A small helical binder for a C-type lectin domain

The starting design is a 73-residue minibinder that rests its second and third helices against a C-type lectin domain-containing protein from Percomorphaceae, on a surface made mostly of loops.

Target sequence: MLFLEKKCPKGWNMFGHSCYFFSTNPGSWEEGRNDCKNRGGDLVVIDDANEQRFVSTFANKAAWIGLNDKVTEGSWKWVDETSLYLANWEEDQPDNGGGDPEWGEEDCIHVRDDNKASWNDLSCEISLFWICEKV

Starting binder: MSRLDREVEAAIEEAKRRVRAEGNLSLHEILRIFKEYYDRLAEERGGEPLSREVKRRFIRAAADVYIELELAQ

Computed backbone of the complex, before any changes:
């Protein structure tokens, strides 16, 4: 019965009911998503402040997460097709990249390499690391 | 080498110099350095935003520097 706890594959970190993988290779948002899919998951979906805090323990590299507005500009959607709800975040996080868009319209979201894993939007073609999640 | 090429190369060299001198690798700071070079070039050409293609080139180069330096650690 004690072994009913979720166990994550080697190199993955457990939080709640999910396993998380921080990539060691860079790539575009789509390349990162494909990698996560090949590992049995998808790009991370951050549902609440506790998950955001957990992700921030790995925010030492800029990394793609599973959020974009590719279909409709300004309408942010997670890879699991849910919409972004701002009420679930700390007061100053997240809010479409947590500040000025860096140089124009961007369609994908990454966490910054700061101690809060602040969200920022950037062109989906840009090469960054990424974070996968699987249940 | 075009003027755009020279400005991108200068931004690359400045970003690498700053990271080495300060010992702090941050995508945000690298993007800020590249924006300074972009803004200076735009001002020199009348102050209007440069083309989307030029902007993307600066952003891509900034991210590439970040990735290069991260992988070297």
């Amino acid at each position: 019965m004690l072994f009913l706890e979720k166990k994550c594959p080697k190199g993955w970190n457990m939080f709640g009911h999910s396993c998380y993988f921080f990539s060691t290779n860079p790539g575009s948002w789509e390349e990162g998503r494909n990698d996560c899919k090949n590992r049995g998951g998808d790009l991370v979906v951050i549902d609440d402040a506790n998950e955001q805090r957990f992700v921030s323990t790995f925010a030492n590299k800029a990394a793609w997460i599973g959020l974009n507005d590719k279909v409709t500009e300004g309408s942010w959607k997670w890879v699991d097709e849910t919409s972004l709800y701002l009420a679930n975040w700390e007061e100053d996080q997240p809010d479409n990249g947590g500040g000025d868009p860096e140089w124009g319209e961007e369609d994908c979201i990454h966490v910054r390499d700061d101690n809060k894993a602040s969200w920022n939007d950037l062109s989906c073609e840009i090469s960054l690391f990424w974070i996968c999640e699987k249940v | 080498m075009s003027r755009l090429d020279r400005e991108v190369e200068a931004a690359i060299e400045e970003a690498k110099r700053r990271v080495r001198a300060e010992g702090n690798l941050s995508l945000h700071e690298i993007l800020r350095i590249f924006k300074e070079y972009y803004d200076r070039l735009a001002e020199e050409r009348g102050g209007e935003p440069l083309s989307r293609e030029v902007k993307r080139r600066f952003i891509r180069a900034a991210a590439d520097v970040y990735i290069e330096l991260e992988l070297a650690q």

Binder side chains from both helices gather around target Trp103. Helix 3 continues across target Ile126 toward Phe129, while binder Leu27 and Tyr66 meet target Ala62 and Asp113. All structures and binding effects here are computed predictions, not laboratory measurements. Each mutant is made from, and compared with, the best design so far, called the parent sequence. Changes are always to the binder.

Problem 1. Lys55, in helix 3, lies against target Trp103. What consequence is Lys55→Arg predicted to have for binding?

Solution. Essentially none, so the parent sequence stays. Arginine keeps the tryptophan contact, hydrogen-bonds to the backbone of target Glu102 and forms a salt bridge with target Glu105. These additions may barely repay the cost of shedding water.

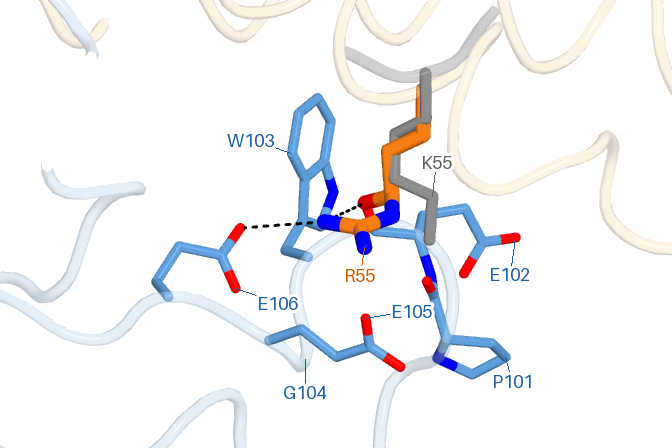
Lys55→Arg near target Glu102, Trp103 and Glu105, with the old side chain gray, the new one orange and target residues blue. Throughout, dashed lines are the polar contacts of just the one model drawn; the text counts only contacts that most of the models share.

Problem 2. Lys35, in helix 2, touches target Trp103, and Ala63, in helix 3, grazes target Ile126 and Ser127. What is the expected outcome of Lys35→Tyr with Ala63→Leu?

Solution. Probably greatly diminished binding, and both changes are discarded. The mutant has no reliable placement on the target. Leucine may crowd a tight space, but neither change is tested alone.

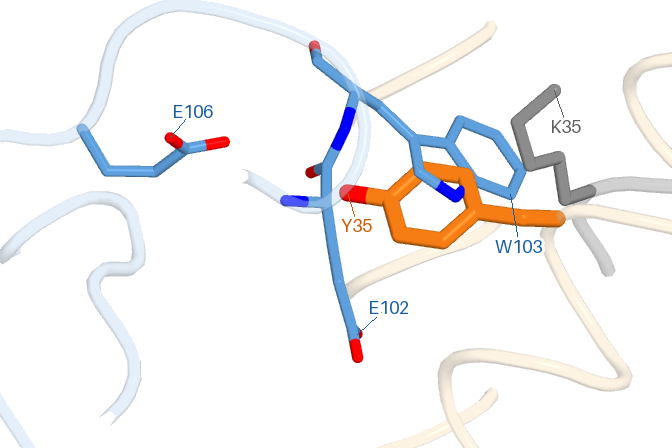
Lys35→Tyr, overlaid on the parent's pose, near target Glu102, Trp103 and Glu106.

Problem 3. Arg60, in helix 3, forms a salt bridge with target Glu125 and touches target Ile126. Does Arg60→Gln weaken or strengthen the modelled association?

Solution. It does neither, and arginine stays. Glutamine still touches Ile126 and hydrogen-bonds to the backbone of target Ser127, while binder Ile67 loses target Leu128. The salt bridge appears replaceable.

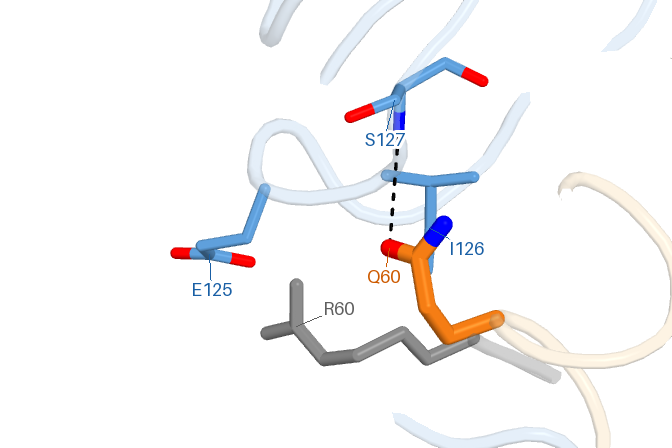
Arg60→Gln beside target Glu125, Ile126 and Ser127.

Problem 4. In helix 3, Ile59 nestles among target Trp103, Leu122 and Ile126. Tyr66 lies against target Ala62 and Asp113, hydrogen-bonding to the alanine's backbone and to the aspartate. Is predicted binding diminished by Ile59→Lys with Tyr66→Asn?

Solution. Yes, severely, and the pair is dropped. No dependable complex emerges. Placing a charge among nonpolar groups and removing the tyrosine's reach could each be costly.

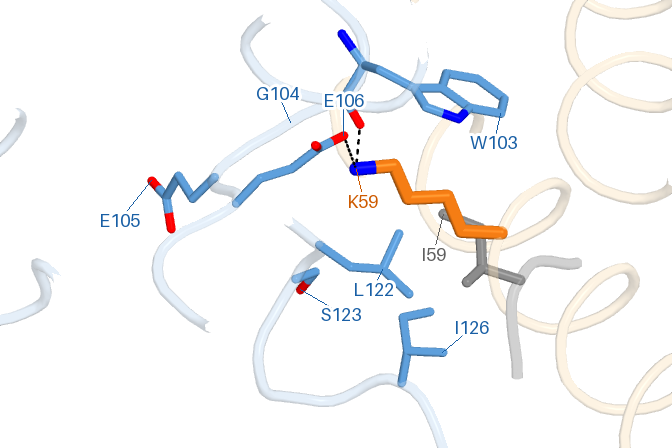
Ile59→Lys among target Trp103, Leu122 and Ile126.

Problem 5. Glu70, in helix 3, touches target Lys61 and Phe129, close to the like charge of target Asp113. Imagine a binder differing only by Glu70→Arg. How would its predicted affinity compare?

Solution. It is comparable, and glutamate stays. Arginine keeps both contacts and forms a salt bridge with Asp113, a gain perhaps offset by the positive Lys61 nearby.

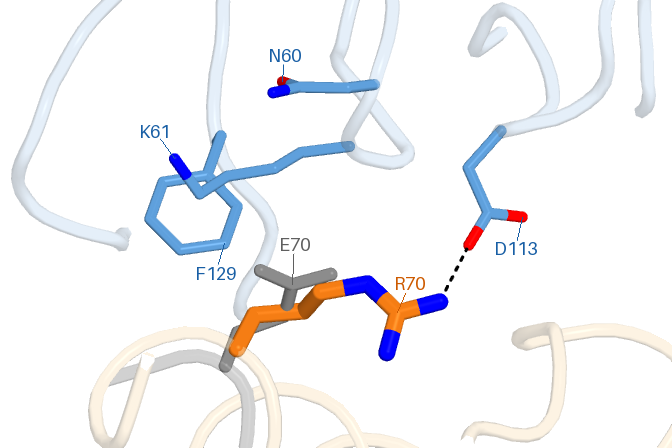
Glu70→Arg near target Lys61, Asp113 and Phe129.

Problem 6. Tyr38, in helix 2, leans on target Trp103. Would Tyr38→His help or hurt the computed interaction?

Solution. Neither, really, so tyrosine remains. Histidine touches the same tryptophan, suggesting that a smaller ring suffices.

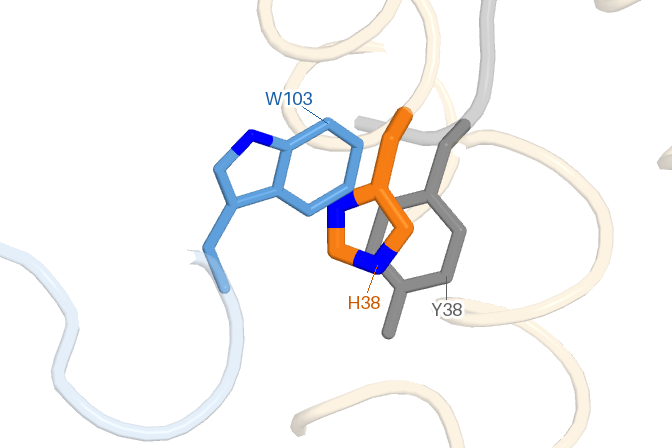
Tyr38→His beside target Trp103.

Problem 7. Tyr66 hydrogen-bonds to target Ala62 and Asp113, and Glu70 meets target Lys61 and Phe129. What consequence does Tyr66→Gln with Glu70→Met have for predicted binding?

Solution. It becomes much weaker, and neither change is kept. The binder's position is too uncertain to read contacts from. Losing the aromatic ring is a plausible cause, though this pair alone cannot establish it.

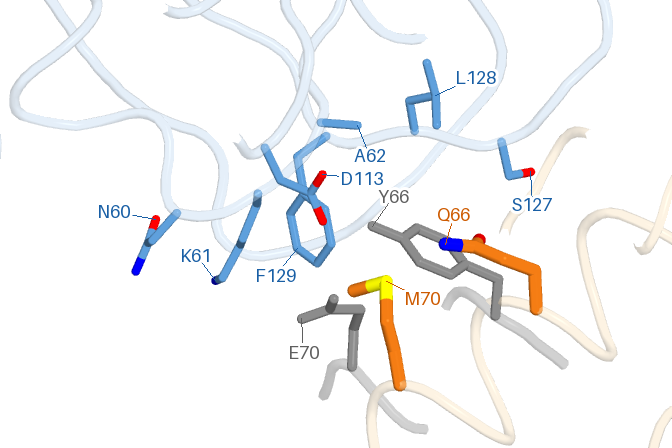
Tyr66→Gln and Glu70→Met near target Lys61, Ala62, Asp113 and Phe129.

Problem 8. What is the expected outcome of Tyr66→Gln alone, at that same contact with target Ala62 and Asp113?

Solution. Probably far poorer binding, so tyrosine stays. Again there is no trustworthy pose, and this change is enough to account for the previous result. Glutamine can form hydrogen bonds, but presumably lacks the reach and flat packing surface needed here.

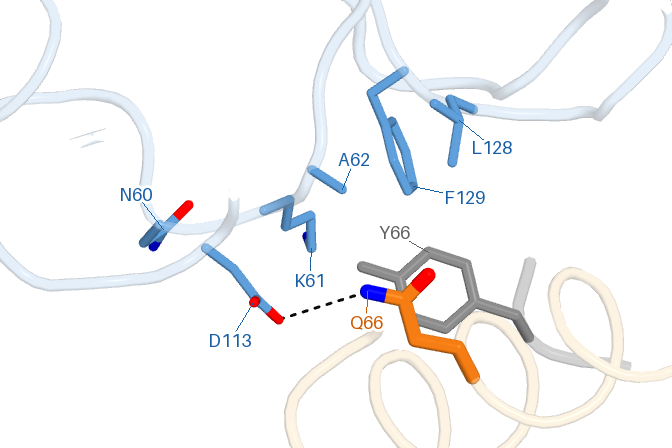
Tyr66→Gln near target Ala62 and Asp113.

Problem 9. Glu70 rests against target Lys61 and Phe129. Does Glu70→Asp weaken or strengthen the predicted association?

Solution. It weakens it and is set aside. Aspartate keeps both contacts and gains a salt bridge with Lys61, but binder Ile67 loses target Ser127. Pairing through a shorter side chain may pull the helix out of its preferred position.

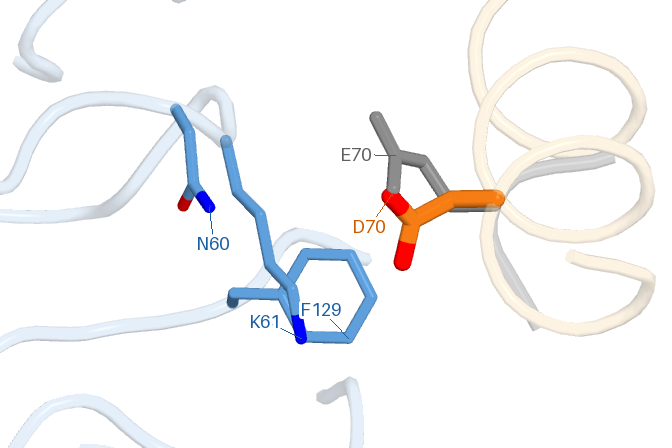
Glu70→Asp near target Asn60, Lys61 and Phe129.

Problem 10. Is modelled binding diminished when Glu70→Ser replaces that same neighbour of target Lys61 and Phe129?

Solution. No, it is about the same, and the parent sequence stands. Serine touches only Phe129. The Lys61 contact thus seems dispensable, and shortness alone cannot explain the aspartate result.

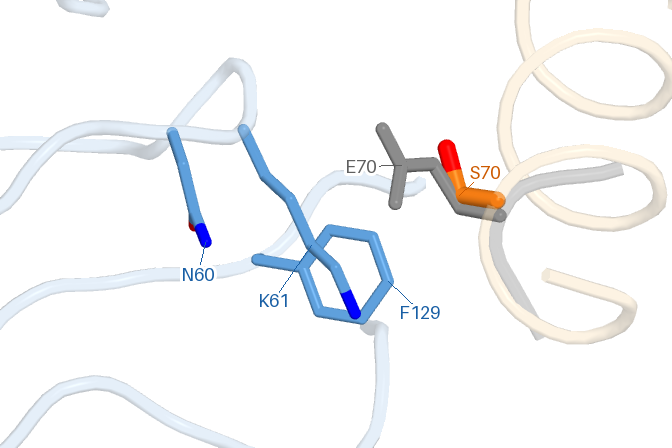
Glu70→Ser near target Asn60, Lys61 and Phe129.

Problem 11. Arg56, in helix 3, only brushes target Glu125. Imagine a version differing only by Arg56→Phe. How would its computed affinity compare?

Solution. It is higher, and this mutant becomes the parent sequence. Phenylalanine settles against target Ser123, Glu125 and Ile126. A rigid nonpolar ring probably covers this patch better than a flexible charged chain, since even polar residues offer carbon atoms to pack against.

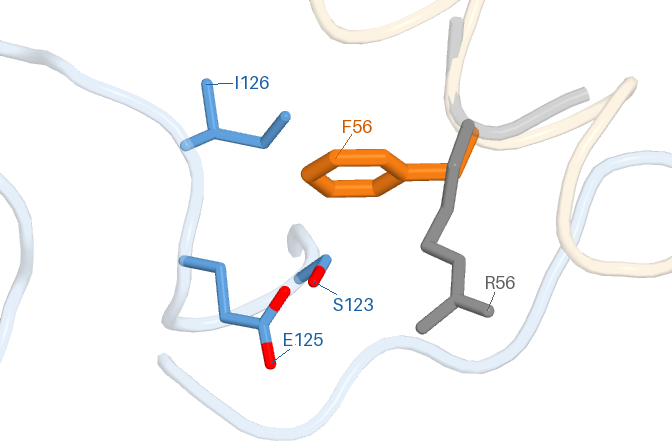
Arg56→Phe beside target Ser123, Glu125 and Ile126.

Problem 12. In the new parent sequence, Lys55 hydrogen-bonds to the backbone of target Pro101 and Glu102, and lies along target Glu102 and Trp103. Would Lys55→Arg help or hurt the predicted interaction now?

Solution. Neither, and lysine stays. Arginine retains all but the Pro101 bond, so one long, positive hydrogen-bond donor apparently substitutes for another.

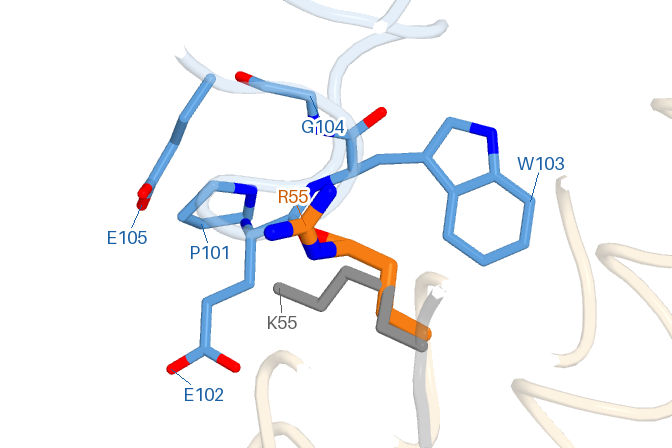
Lys55→Arg near target Pro101, Glu102 and Trp103.

Problem 13. What consequence does Lys55→Leu, facing that same target loop from Pro101 to Trp103, have for modelled binding?

Solution. It becomes far weaker, and leucine is rejected. No convincing bound arrangement appears. Unlike lysine and arginine, leucine has neither a side-chain donor for the backbone nor a positive charge for this acidic loop, which may explain the loss.

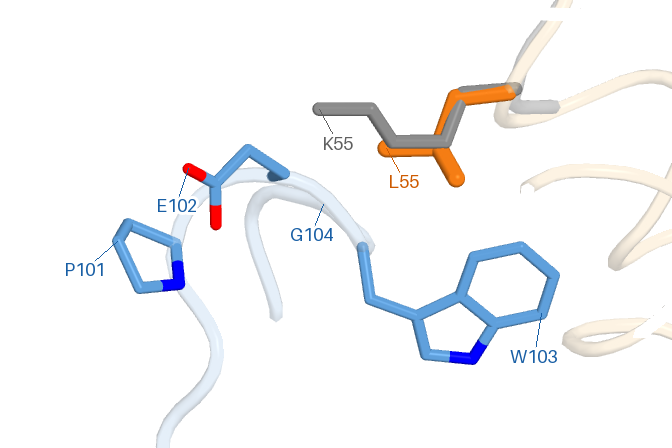
Lys55→Leu, overlaid on the parent's pose, near target Pro101, Glu102 and Trp103.

Problem 14. Tyr66 bonds to target Ala62 and Asp113, while its neighbour Ile67 touches target Pro26, Ser127, Leu128 and Phe129. What is the expected outcome of Tyr66→Trp with Ile67→Glu?

Solution. Probably sharply diminished binding, so both are dropped. The mutant cannot be placed with confidence. Tryptophan adds bulk and lacks the hydroxyl, and glutamate brings charge to a largely nonpolar patch. Either or both could be responsible.

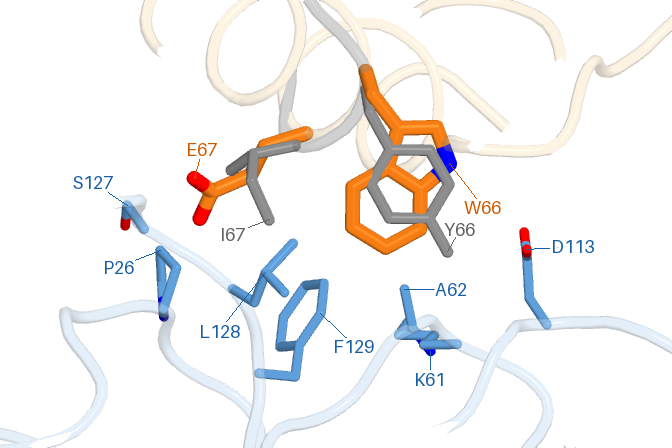
Tyr66→Trp and Ile67→Glu, overlaid on the parent's pose, near target Pro26, Ala62, Asp113 and Phe129.

Problem 15. Ala63 scarcely reaches target Ile126 and Ser127. Does Ala63→Val weaken or strengthen the computed association?

Solution. It weakens it, and alanine stays. Valine contacts target Ile126 and Leu128, but binder Leu27 and Ile67 lose Leu128, and binder Ile59 loses target Leu122. The extra bulk seems to wedge the surfaces apart, which would also fit the earlier mutant containing Leu63.

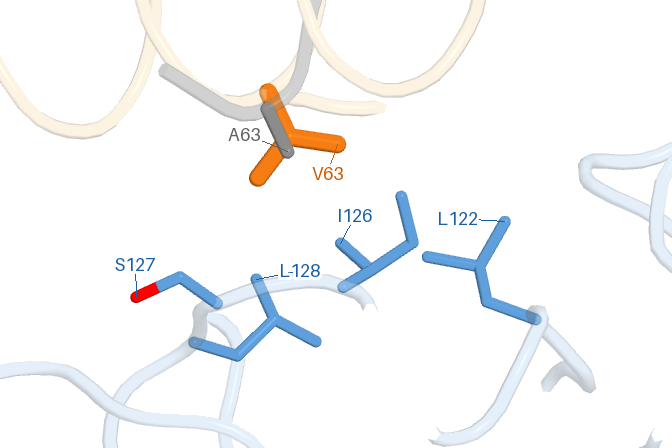
Ala63→Val among target Leu122, Ile126, Ser127 and Leu128.

Problem 16. In the current parent sequence, His28 of helix 2 only skims target Arg112, and Arg60 makes slight contact with target Ile126. Is predicted binding diminished by His28→Glu with Arg60→Lys?

Solution. No, it is enhanced, and both changes join Phe56 in the parent sequence. Glu28 forms a salt bridge with Arg112 and Lys60 rests on Ile126, although binder Leu27 loses target Leu128. Charge pairing and closer packing may both contribute, but their shares cannot be separated.

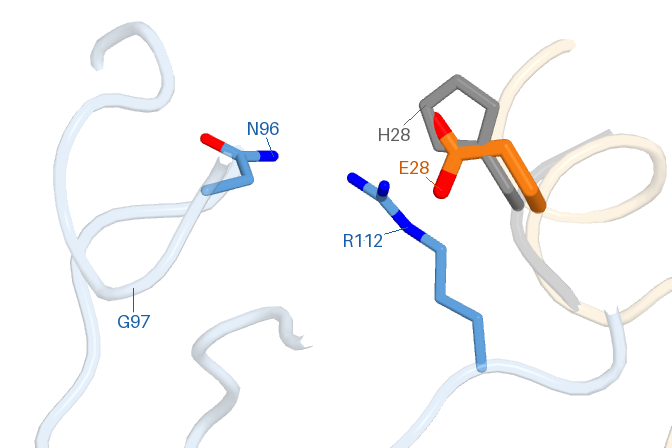
His28→Glu near target Asn96, Gly97 and Arg112.

Problem 17. Lys55 now bonds to the backbone of target Glu102 and touches target Trp103, while Glu70 meets target Lys61 and Phe129 near Asp113. Imagine making Lys55→Arg and Glu70→Met together. How would predicted affinity compare?

Solution. It is roughly unchanged, and neither is adopted. Arginine keeps Trp103 but loses the backbone bond, suggesting that this bond is not essential. Methionine keeps both contacts without the like charge beside Asp113. The effects may be small or may cancel.

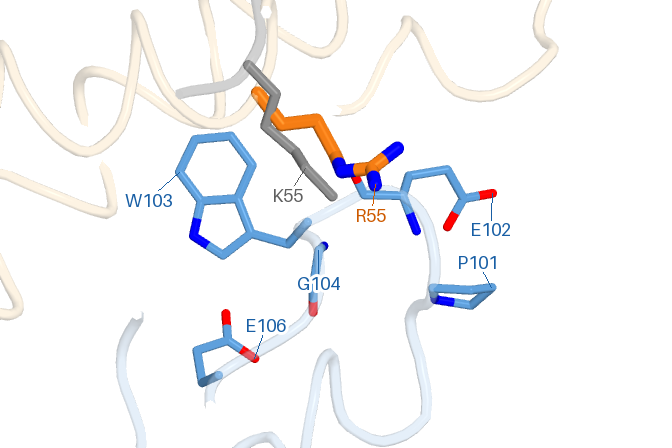
Lys55→Arg near target Glu102, Trp103 and Glu106.

Problem 18. Val19, in helix 1, has no lasting target contact, and Lys55 meets target Glu102 and Trp103. Would Val19→Ala with Lys55→Arg help or hurt the modelled interaction?

Solution. Neither, really, and the parent sequence stands. Ala19 also stays off the interface. Arg55 keeps both partners and adds a salt bridge with target Glu105, while binder Leu71 loses target Pro26. Once more, that bridge seems to offer little.

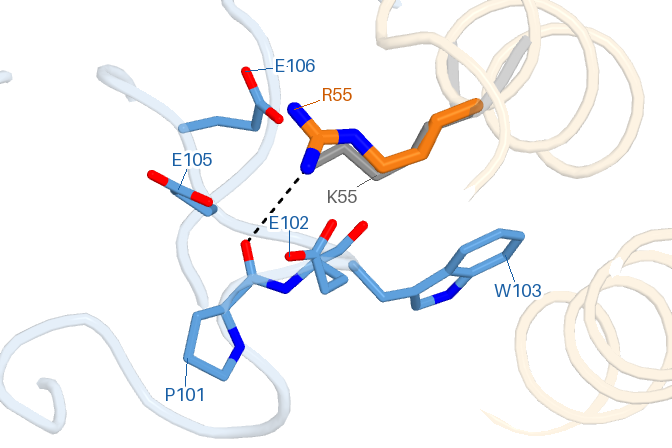
Lys55→Arg near target Glu102, Trp103 and Glu105.

Problem 19. Tyr38 still lies against target Trp103. What consequence does Tyr38→His have for predicted binding in this parent sequence?

Solution. None of note, so tyrosine is retained. Histidine preserves the contact, again suggesting that either ring serves.

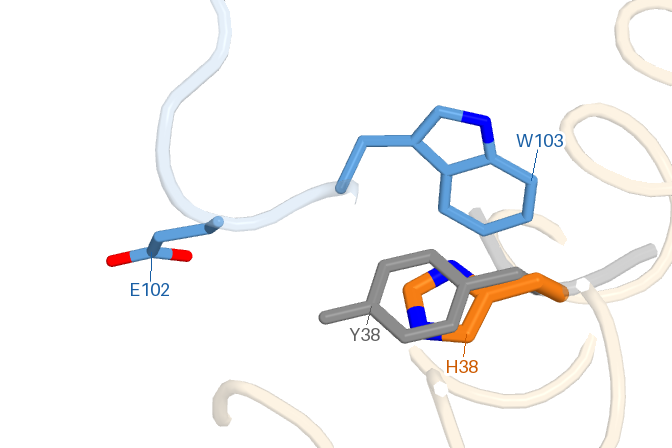
Tyr38→His near target Glu102 and Trp103.

The best design overall carries His28→Glu, Arg56→Phe and Arg60→Lys. It is predicted to bind better than the starting design, with a confidently modelled interface.

Final binder: MSRLDREVEAAIEEAKRRVRAEGNLSLEEILRIFKEYYDRLAEERGGEPLSREVKFRFIKAAADVYIELELAQ

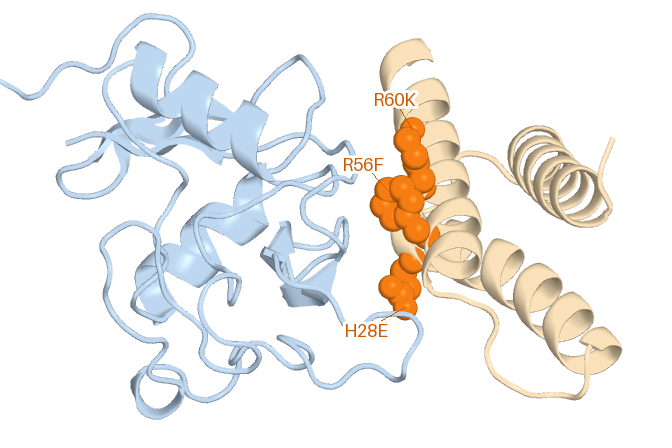
The final complex, with the target pale blue, the binder pale orange, and binder Glu28, Phe56 and Lys60 as orange spheres.

For this target, the predictions favor a closely fitted, largely nonpolar face on helix 3. Phenylalanine at binder position 56, covering target Ser123, Glu125 and Ile126, is the one gain traced to a single change. Tyrosine at 66 combines packing and hydrogen bonds with target Ala62 and Asp113, and glutamine cannot replace it. Position 63 does best kept small. Isoleucines at 59 and 67 fill nonpolar patches where charge looks risky, though that evidence comes only from paired changes.

Around this face, the predictions favor lysine or arginine at binder position 55, toward the target's acidic loop, and accept tyrosine or histidine at 38, against target Trp103. Binder Glu28, facing target Arg112, is favored together with Lys60. Position 70 tolerates varied side chains, with aspartate the exception among those tried. The predictions argue against adding bulk at 63, giving up the tyrosine at 66 or putting leucine at 55, and against assuming that a new salt bridge is a gain without checking the packing around it.